A phenylalanine on a loop is the landmark of this site on GTPase Der, an EngA-type G domain from Francisella tularensis subsp. tularensis. Beside the loop lie strands and a helix that mix greasy and charged side chains.

The target sequence: FLVAIVGRANVGKSTLFNVLTNSHDALVFDFEGVTRDRQYGQAKYDDLDYLVVDTGGISDKDVGFDEFMAKQSQIAIDEANLVFFVVDGRSGLTTGDEYVASLLRQKDKKVVVVVNKVDGTDEEAAMAEFYSFGFDKVFAISAAHRRNTQKLVDKFLKKPLNEY

The starting minibinder, 63 residues long: SELERIKEAYRAAFRALMELFARGVESPADKEREYNLMRAMLRLTLRYVRVAIRERREGKAAQ

In silico complex, binder last:
């Protein structure tokens, strides 16, 4: 069972990665320098058997090597059983988020929109904007403060793994 | 070892991909091959991660 974490830069993808995995078991592959920016980890919880890939940033302005890195991220999404699409609840919806959403719509994957950084904001208002992406699962967390992170795991990982 | 065999398979796929890039990725068949090589590299990476973490955990338990 593979979980892909996707989203634009600076939304907190790596913090969520550390929530989902044991940081001592995280591996950064650098075979021939091709996978340098991606991290792979195994489930933090011994009773759950999943792998997590933290994909690199996805951008609409890729040129040359950056386009190759974007293709690698798309292939990781294709192989994933579940996608956590991380967005920043403070900044709201951006054009970078819409670009990622458009790519995800094409892939017919199970997607949960994870609205991060909702501390000190109206959580319901922050989430409401992101329902416009058309994904039926939207869930608010604070990865930095571990708020709702266990509930995210229980709701979207524990149940699907029991059926996998 | 299993880890070393996975590494060698990854390197072989990477070399094939670099050879494809040197010729140019123009036709639909070239693009399909590019995709399949990149997918093979990802699947080998995932297999490497599972084996490497398992061996690390078993090695600590044996010590």
């Amino acid at each position: 069972f593979l979980v892909a974490i996707v989203g634009r830069a600076n939304v907190g993808k790596s913090t969520l990665f550390n929530v989902l995995t044991n940081s001592h078991d995280a591996l950064v592959f650098d075979f021939e320098g091709v996978t340098r920016d991606r991290q792979y980890g195994q489930a933090k919880y011994d009773d759950l058997d999943y792998l997590v890939v933290d994909t690199g940033g996805i951008s609409d302005k890729d040129v040359g090597f950056d386009e190759f890195m974007a293709k690698q991220s798309q292939i990781a999404i294709d192989e994933a059983n579940l996608v956590f699409f991380v967005v920043d609840g403070r900044s709201g919806l951006t054009t970078g988020d819409e670009y990622v959403a458009s790519l995800l719509r094409q892939k017919d994957k199970k997607v949960v929109v994870v609205v991060n950084k909702v501390d000190g904001t109206d959580e319901e208002a922050a989430m409401a904007e992101f329902y416009s992406f058309g994904f039926d699962k939207v869930f608010a967390i604070s990865a930095a403060h571990r708020r709702n992170t266990q509930k995210l795991v229980d709701k979207f990982l524990k149940k699907p793994l029991n059926e996998y | 070892s299993e880890l070393e065999r996975i590494k060698e398979a990854y390197r072989a796929a990477f070399r094939a991909l670099m050879e494809l890039f040197a010729r140019g990725v123009e036709s639909p068949a070239d693009k399909e091959r590019e995709y399949n090589l990149m997918r093979a590299m990802l699947r080998l990476t995932l297999r490497y991660v599972r084996v490497a973490i398992r061996e690390r955990r078993e090695g600590k338990a044996a010590q």

All structures and outcomes here are computed, and none is measured at the bench.

The binder's first helix meets the target's loop around Phe31 and reaches its helical Phe68. The second crosses target Phe29, Tyr40 and Ile75. Each round makes replacements in the binder that is the running best, and is judged against it.

## Round 1: Tyr35

What does Y35K do on the second helix? It is predicted to be tolerated, without gain, so tyrosine stays. The ring rests against target Ile75 and hydrogen-bonds to Asp78, while lysine only grazes Ile75. A new salt bridge from binder Arg39 to target Glu79 may compensate.

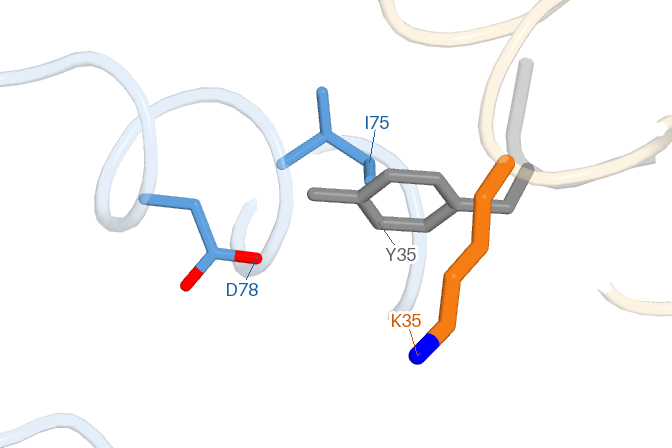
Y35K, with the old side chain gray, the new one orange, and target Ile75 and Asp78 blue. Here and below, any dashes link polar atoms that lie close in one sampled model; the text follows the consensus of the predictions, so the two can differ.

## Round 2: Both helices

How do F14K, M38V, L46Y and I53H fare together? The design underperforms badly in silico and is dropped. The original residues touch the target's loop, helix and strands. The variant cannot be placed reliably, so no single replacement can be blamed.

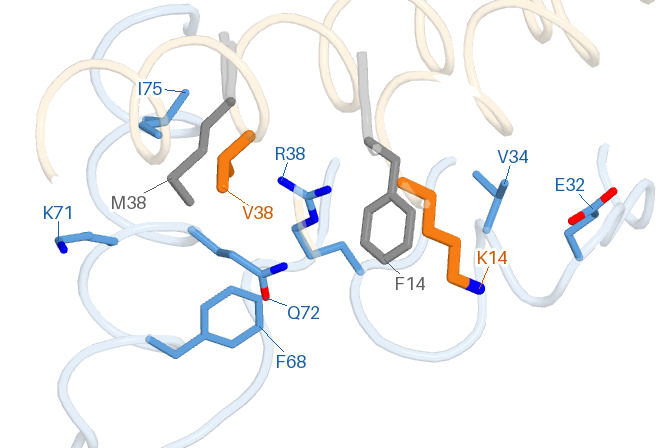
M38V and F14K near target Glu32, Val34, Phe68 and Ile75.

## Round 3: Tyr10

What about a larger ring on the first helix, Y10W? The modelled interface improves slightly, giving a new running best. Tyrosine touches target Phe31; tryptophan also reaches Glu32 and Val34, and covering more loop probably explains the gain.

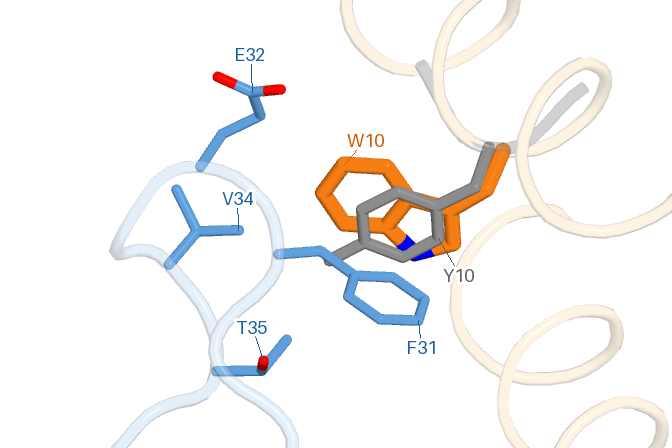
Y10W beside target Phe31, Glu32 and Val34.

## Round 4: Phe14

Does adding a hydroxyl one turn along, F14Y, matter? The prediction hardly moves, and phenylalanine remains. Either ring lies against target Glu32 and Val34, so the hydroxyl seems to fit without adding anything.

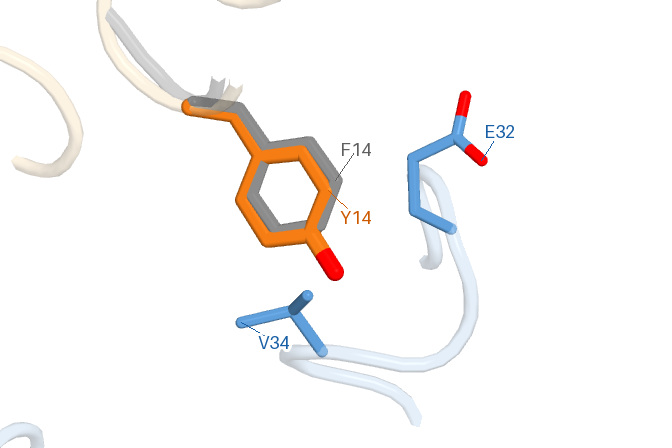
F14Y beside target Glu32 and Val34.

## Round 5: Branched side chains

Where do W10V, L46I and R50V lead? They are predicted to be very damaging and are discarded. They remove the ring on the target's loop, reshape a contact with its Leu2, Tyr40 and Leu51, and give up a salt bridge to its Asp49. With no dependable model of the complex, the cause stays open.

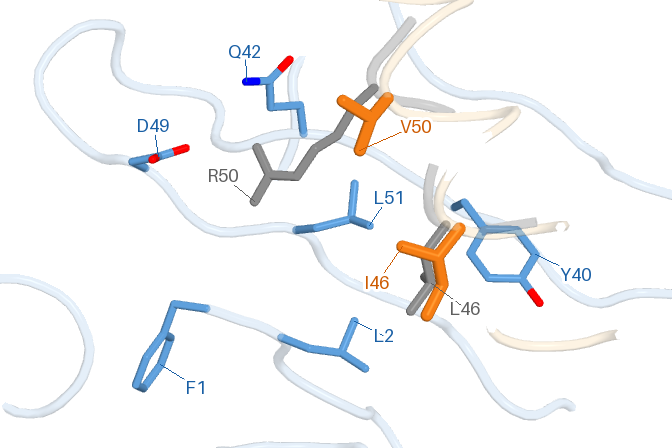
L46I and R50V near target Leu2, Tyr40, Asp49 and Leu51.

## Round 6: Positions 10, 41 and 45

And W10H with M41Y and T45I? This design outperforms the running best in silico and takes its place. On the second helix, Met41 has no steady partner, whereas tyrosine hydrogen-bonds to the target's Glu32 backbone and meets its Phe68 and Gln72. Isoleucine keeps target Tyr40 and trades Phe29 for Phe31, while histidine retains only Phe31. Bridging loop and helix is a plausible reason, though no replacement is isolated.

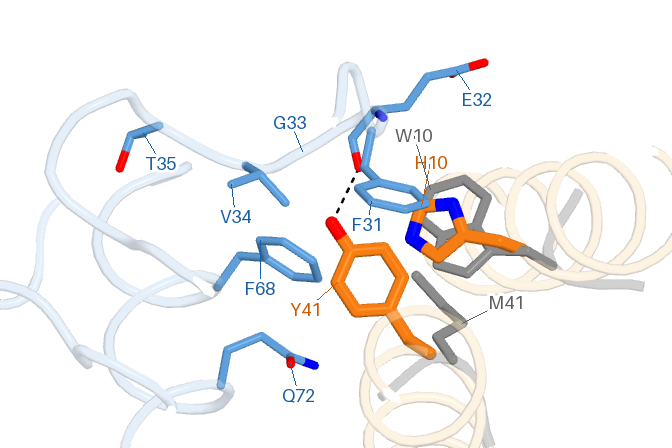
W10H and M41Y with target Phe31, Glu32, Phe68 and Gln72.

## Round 7: Rings and a leucine

What follows from H10W, R43L, I45W and R50Y? The set is expected to hurt greatly and is left behind. No trustworthy arrangement emerges. Losing binder Arg43's salt bridge to target Glu79 could contribute, as could crowding near target Phe31 and Tyr40.

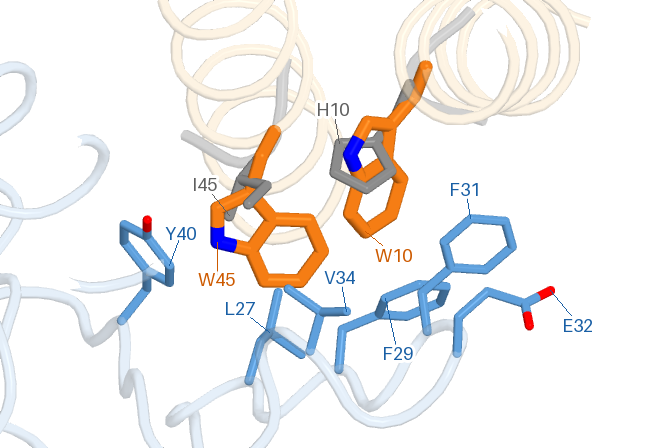
I45W and H10W near target Phe29, Phe31 and Tyr40.

## Round 8: Ile53

Late in the second helix, what does I53Y bring? The computed result is level, so it is not adopted. Both residues touch target Leu27 and Gln42; tyrosine exchanges Asp25 for Phe29 and hydrogen-bonds to the Leu27 backbone. An added bond need not bring a gain.

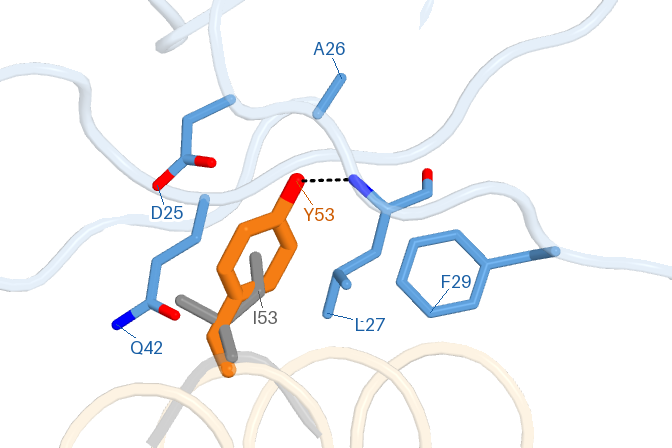
I53Y among target Asp25, Leu27, Phe29 and Gln42.

## Round 9: An amide at 14

How does the first helix take F14Q? The modelled interface deteriorates, so phenylalanine stays. Glutamine keeps target Glu32 and finds Val34 but loses Gly33 and Phe68, and binder Tyr41 loses its backbone bond. Since tyrosine is tolerated here, an aromatic ring appears to matter.

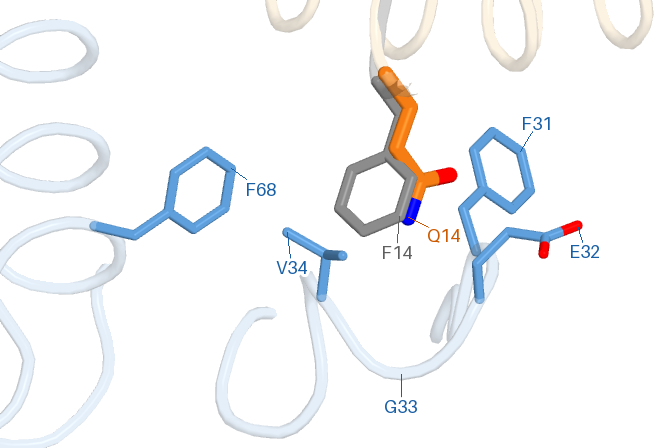
F14Q with target Glu32, Gly33, Val34 and Phe68.

## Round 10: Redistributing bulk

What happens with F21Y, M38S, L42F and I53Y? Together they are predicted to be advantageous, and all enter the running best. Leucine at 42 touches the target's helical Ile75, Ala76 and Glu79; phenylalanine adds its strand residues Leu2, Tyr40 and Val53, perhaps filling a greasy hollow. Serine gives up target Phe68 but has a backbone hydrogen bond with Gln72. Binder Tyr21 adds target Glu67, and Tyr53 bonds to the target's Asp25 backbone. The credit belongs to the set.

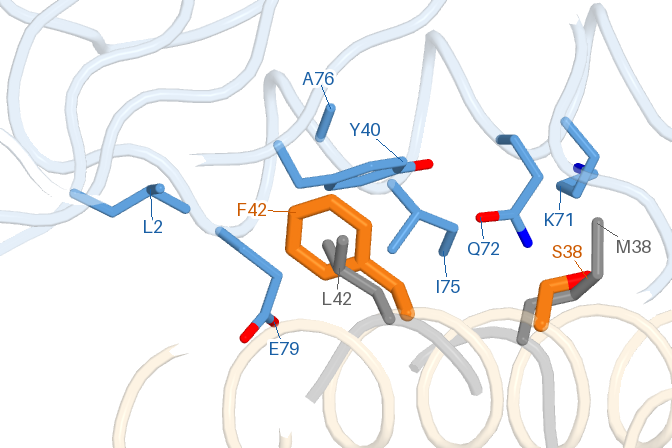
L42F and M38S with target Leu2, Tyr40, Gln72 and Ile75.

## Round 11: Arg57

What comes of removing a charge near the second helix's end, R57Q? It is expected to help slightly and is carried forward. Arginine merely brushes target Gln42 and Asp49, and glutamine Gln42 and Lys44, which explains little. New contacts from binder Val49 and Ala52 to the target's loop phenylalanines may contribute.

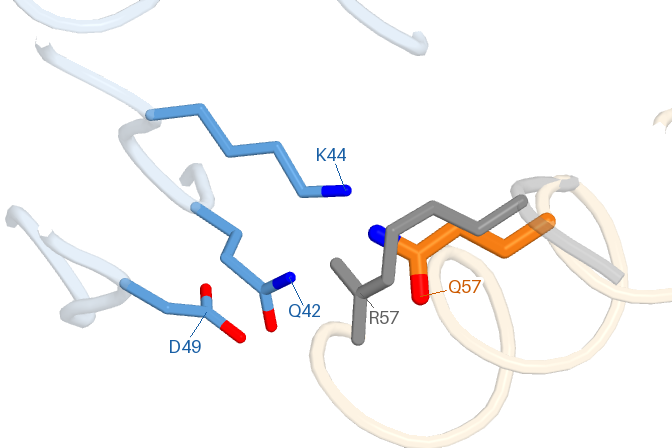
R57Q near target Gln42, Lys44 and Asp49.

## Round 12: Facing the loop

How about K7R, H10E, F14Y and R56K? The combination underperforms in silico and is set aside. Position 7 loses its bond to the target's Asp30 backbone. Glutamate abandons target Phe31 and Glu32, possibly repelled by the acidic loop. Tyrosine keeps target Phe68 but shifts to Val34, and lysine bonds to the target backbone at His24 and Ala26 instead of Asp25.

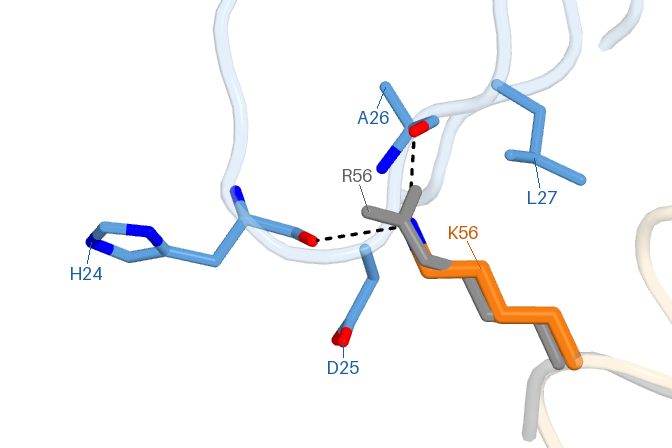
R56K beside target His24, Asp25, Ala26 and Leu27.

## Round 13: Met18

What does a charge on the first helix, M18R, change? Very little in the prediction, and methionine is retained. It touches target Phe65 and Phe68, whereas arginine finds no lasting partner, suggesting that this contact is dispensable or offset elsewhere.

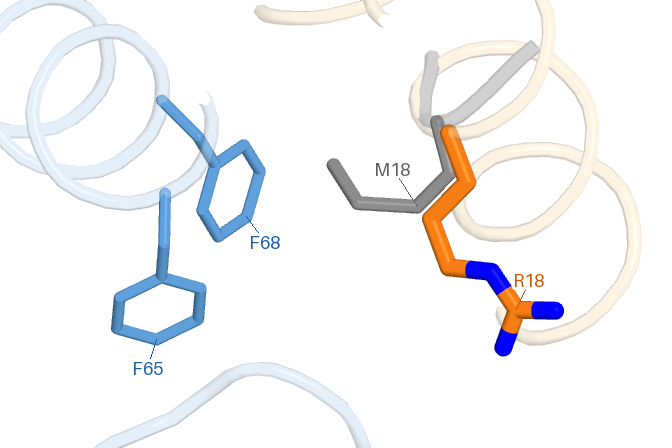
M18R near target Phe65 and Phe68.

## Round 14: Tyr48

Does Y48F make a difference on the second helix? It is predicted to be neutral, and the running best stands. Both rings sit against target Phe29 and Phe31, so the hydroxyl appears unnecessary.

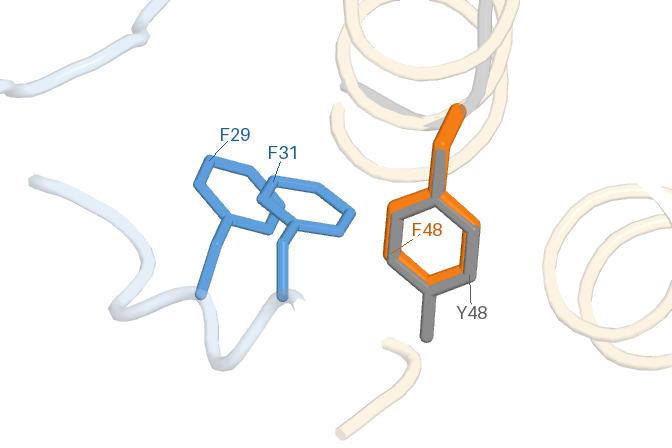
Y48F with target Phe29 and Phe31.

## Round 15: Arg56

What does R56K do alone? It is expected to hurt, so arginine stays. From the second helix, arginine lies along target Asp25 and Leu27 and hydrogen-bonds to the Asp25 backbone; lysine holds no stable contact. With the charge unchanged, arginine's reach and broad bonding group probably matter. This may also explain part of round 12.

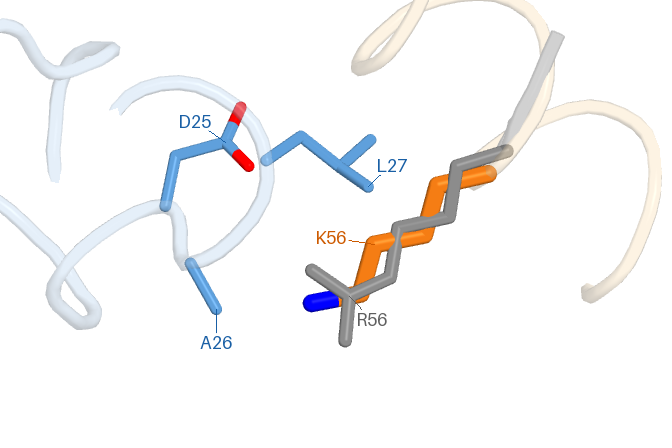
R56K near target Asp25, Ala26 and Leu27.

## Round 16: Three tyrosines

Where do Y21D, Y41M and Y48W leave the design? The modelled interface deteriorates, and none is kept. Aspartate loses target Glu67 and Phe68, while methionine keeps Phe68 but loses Gln72 and the Glu32 backbone bond. Tryptophan adds target Leu27, apparently too little to compensate.

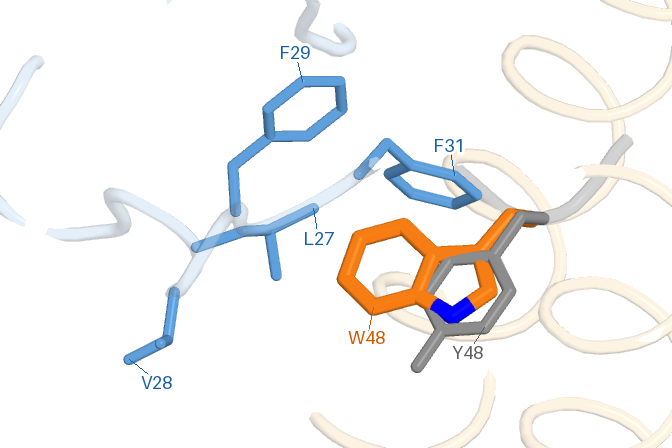
Y48W beside target Leu27, Phe29 and Phe31.

## Round 17: Ser38

What of a long side chain on the second helix, S38R? It is predicted to be severely damaging, and serine remains. Arginine keeps target Lys71, Gln72 and Ile75 and adds Phe68, but binder Tyr21 loses target Glu67 and Phe68. Methionine fits here in earlier designs, so charge or the bulky tip is a likelier cause than length alone.

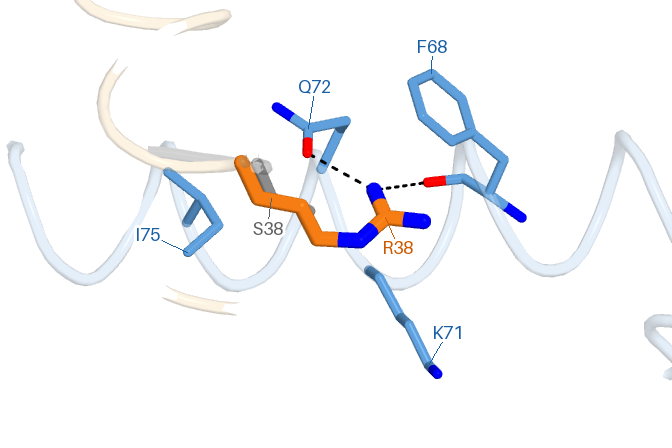
S38R among target Phe68, Lys71, Gln72 and Ile75.

## Round 18: Across the site

How do R11K, F14N, E34Y and F42W compare? They underperform by a wide margin in silico and are rejected. The complex is too uncertain to read. Asparagine removes the ring that meets target Glu32, Gly33 and Phe68, and tryptophan may overfill the space by target Tyr40.

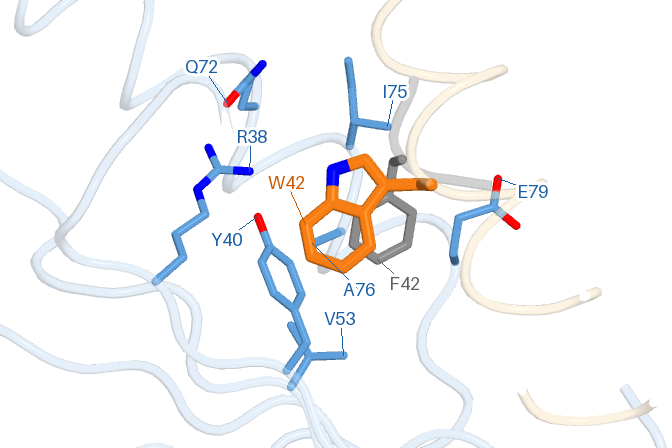
F42W near target Tyr40, Val53, Ile75 and Ala76.

## What the target wants

Which design comes out ahead? That of round 11, which far outperforms the start in silico and has a confidently predicted interface. It carries Y10H, F21Y, M38S, M41Y, L42F, T45I, I53Y and R57Q.

Its sequence: SELERIKEAHRAAFRALMELYARGVESPADKEREYNLSRAYFRLILRYVRVAYRERQEGKAAQ

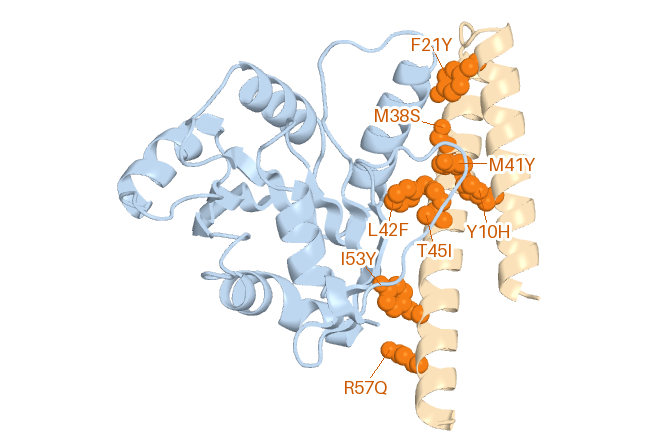
The final complex, with the target pale blue, the binder pale orange and side chains that differ from the start as orange spheres.

The predictions favor a binder that spans the target's loop, helix and strands. Single replacements argue for an aromatic ring at binder position 14, between target Glu32 and Phe68, and arginine at 56, reaching the target's Asp25 backbone. Grouped replacements support tyrosine at 41 to link loop and helix, phenylalanine at 42 between helix and strands, isoleucine at 45 and serine at 38. Rings at 10 and 48 cover target Phe31, while binder positions 18, 35 and 53 allow some variation.

The predictions disfavor arginine at 38, glutamine at 14, lysine at 56, and stripping several established contacts at once. A new contact is best judged together with what its neighbors lose.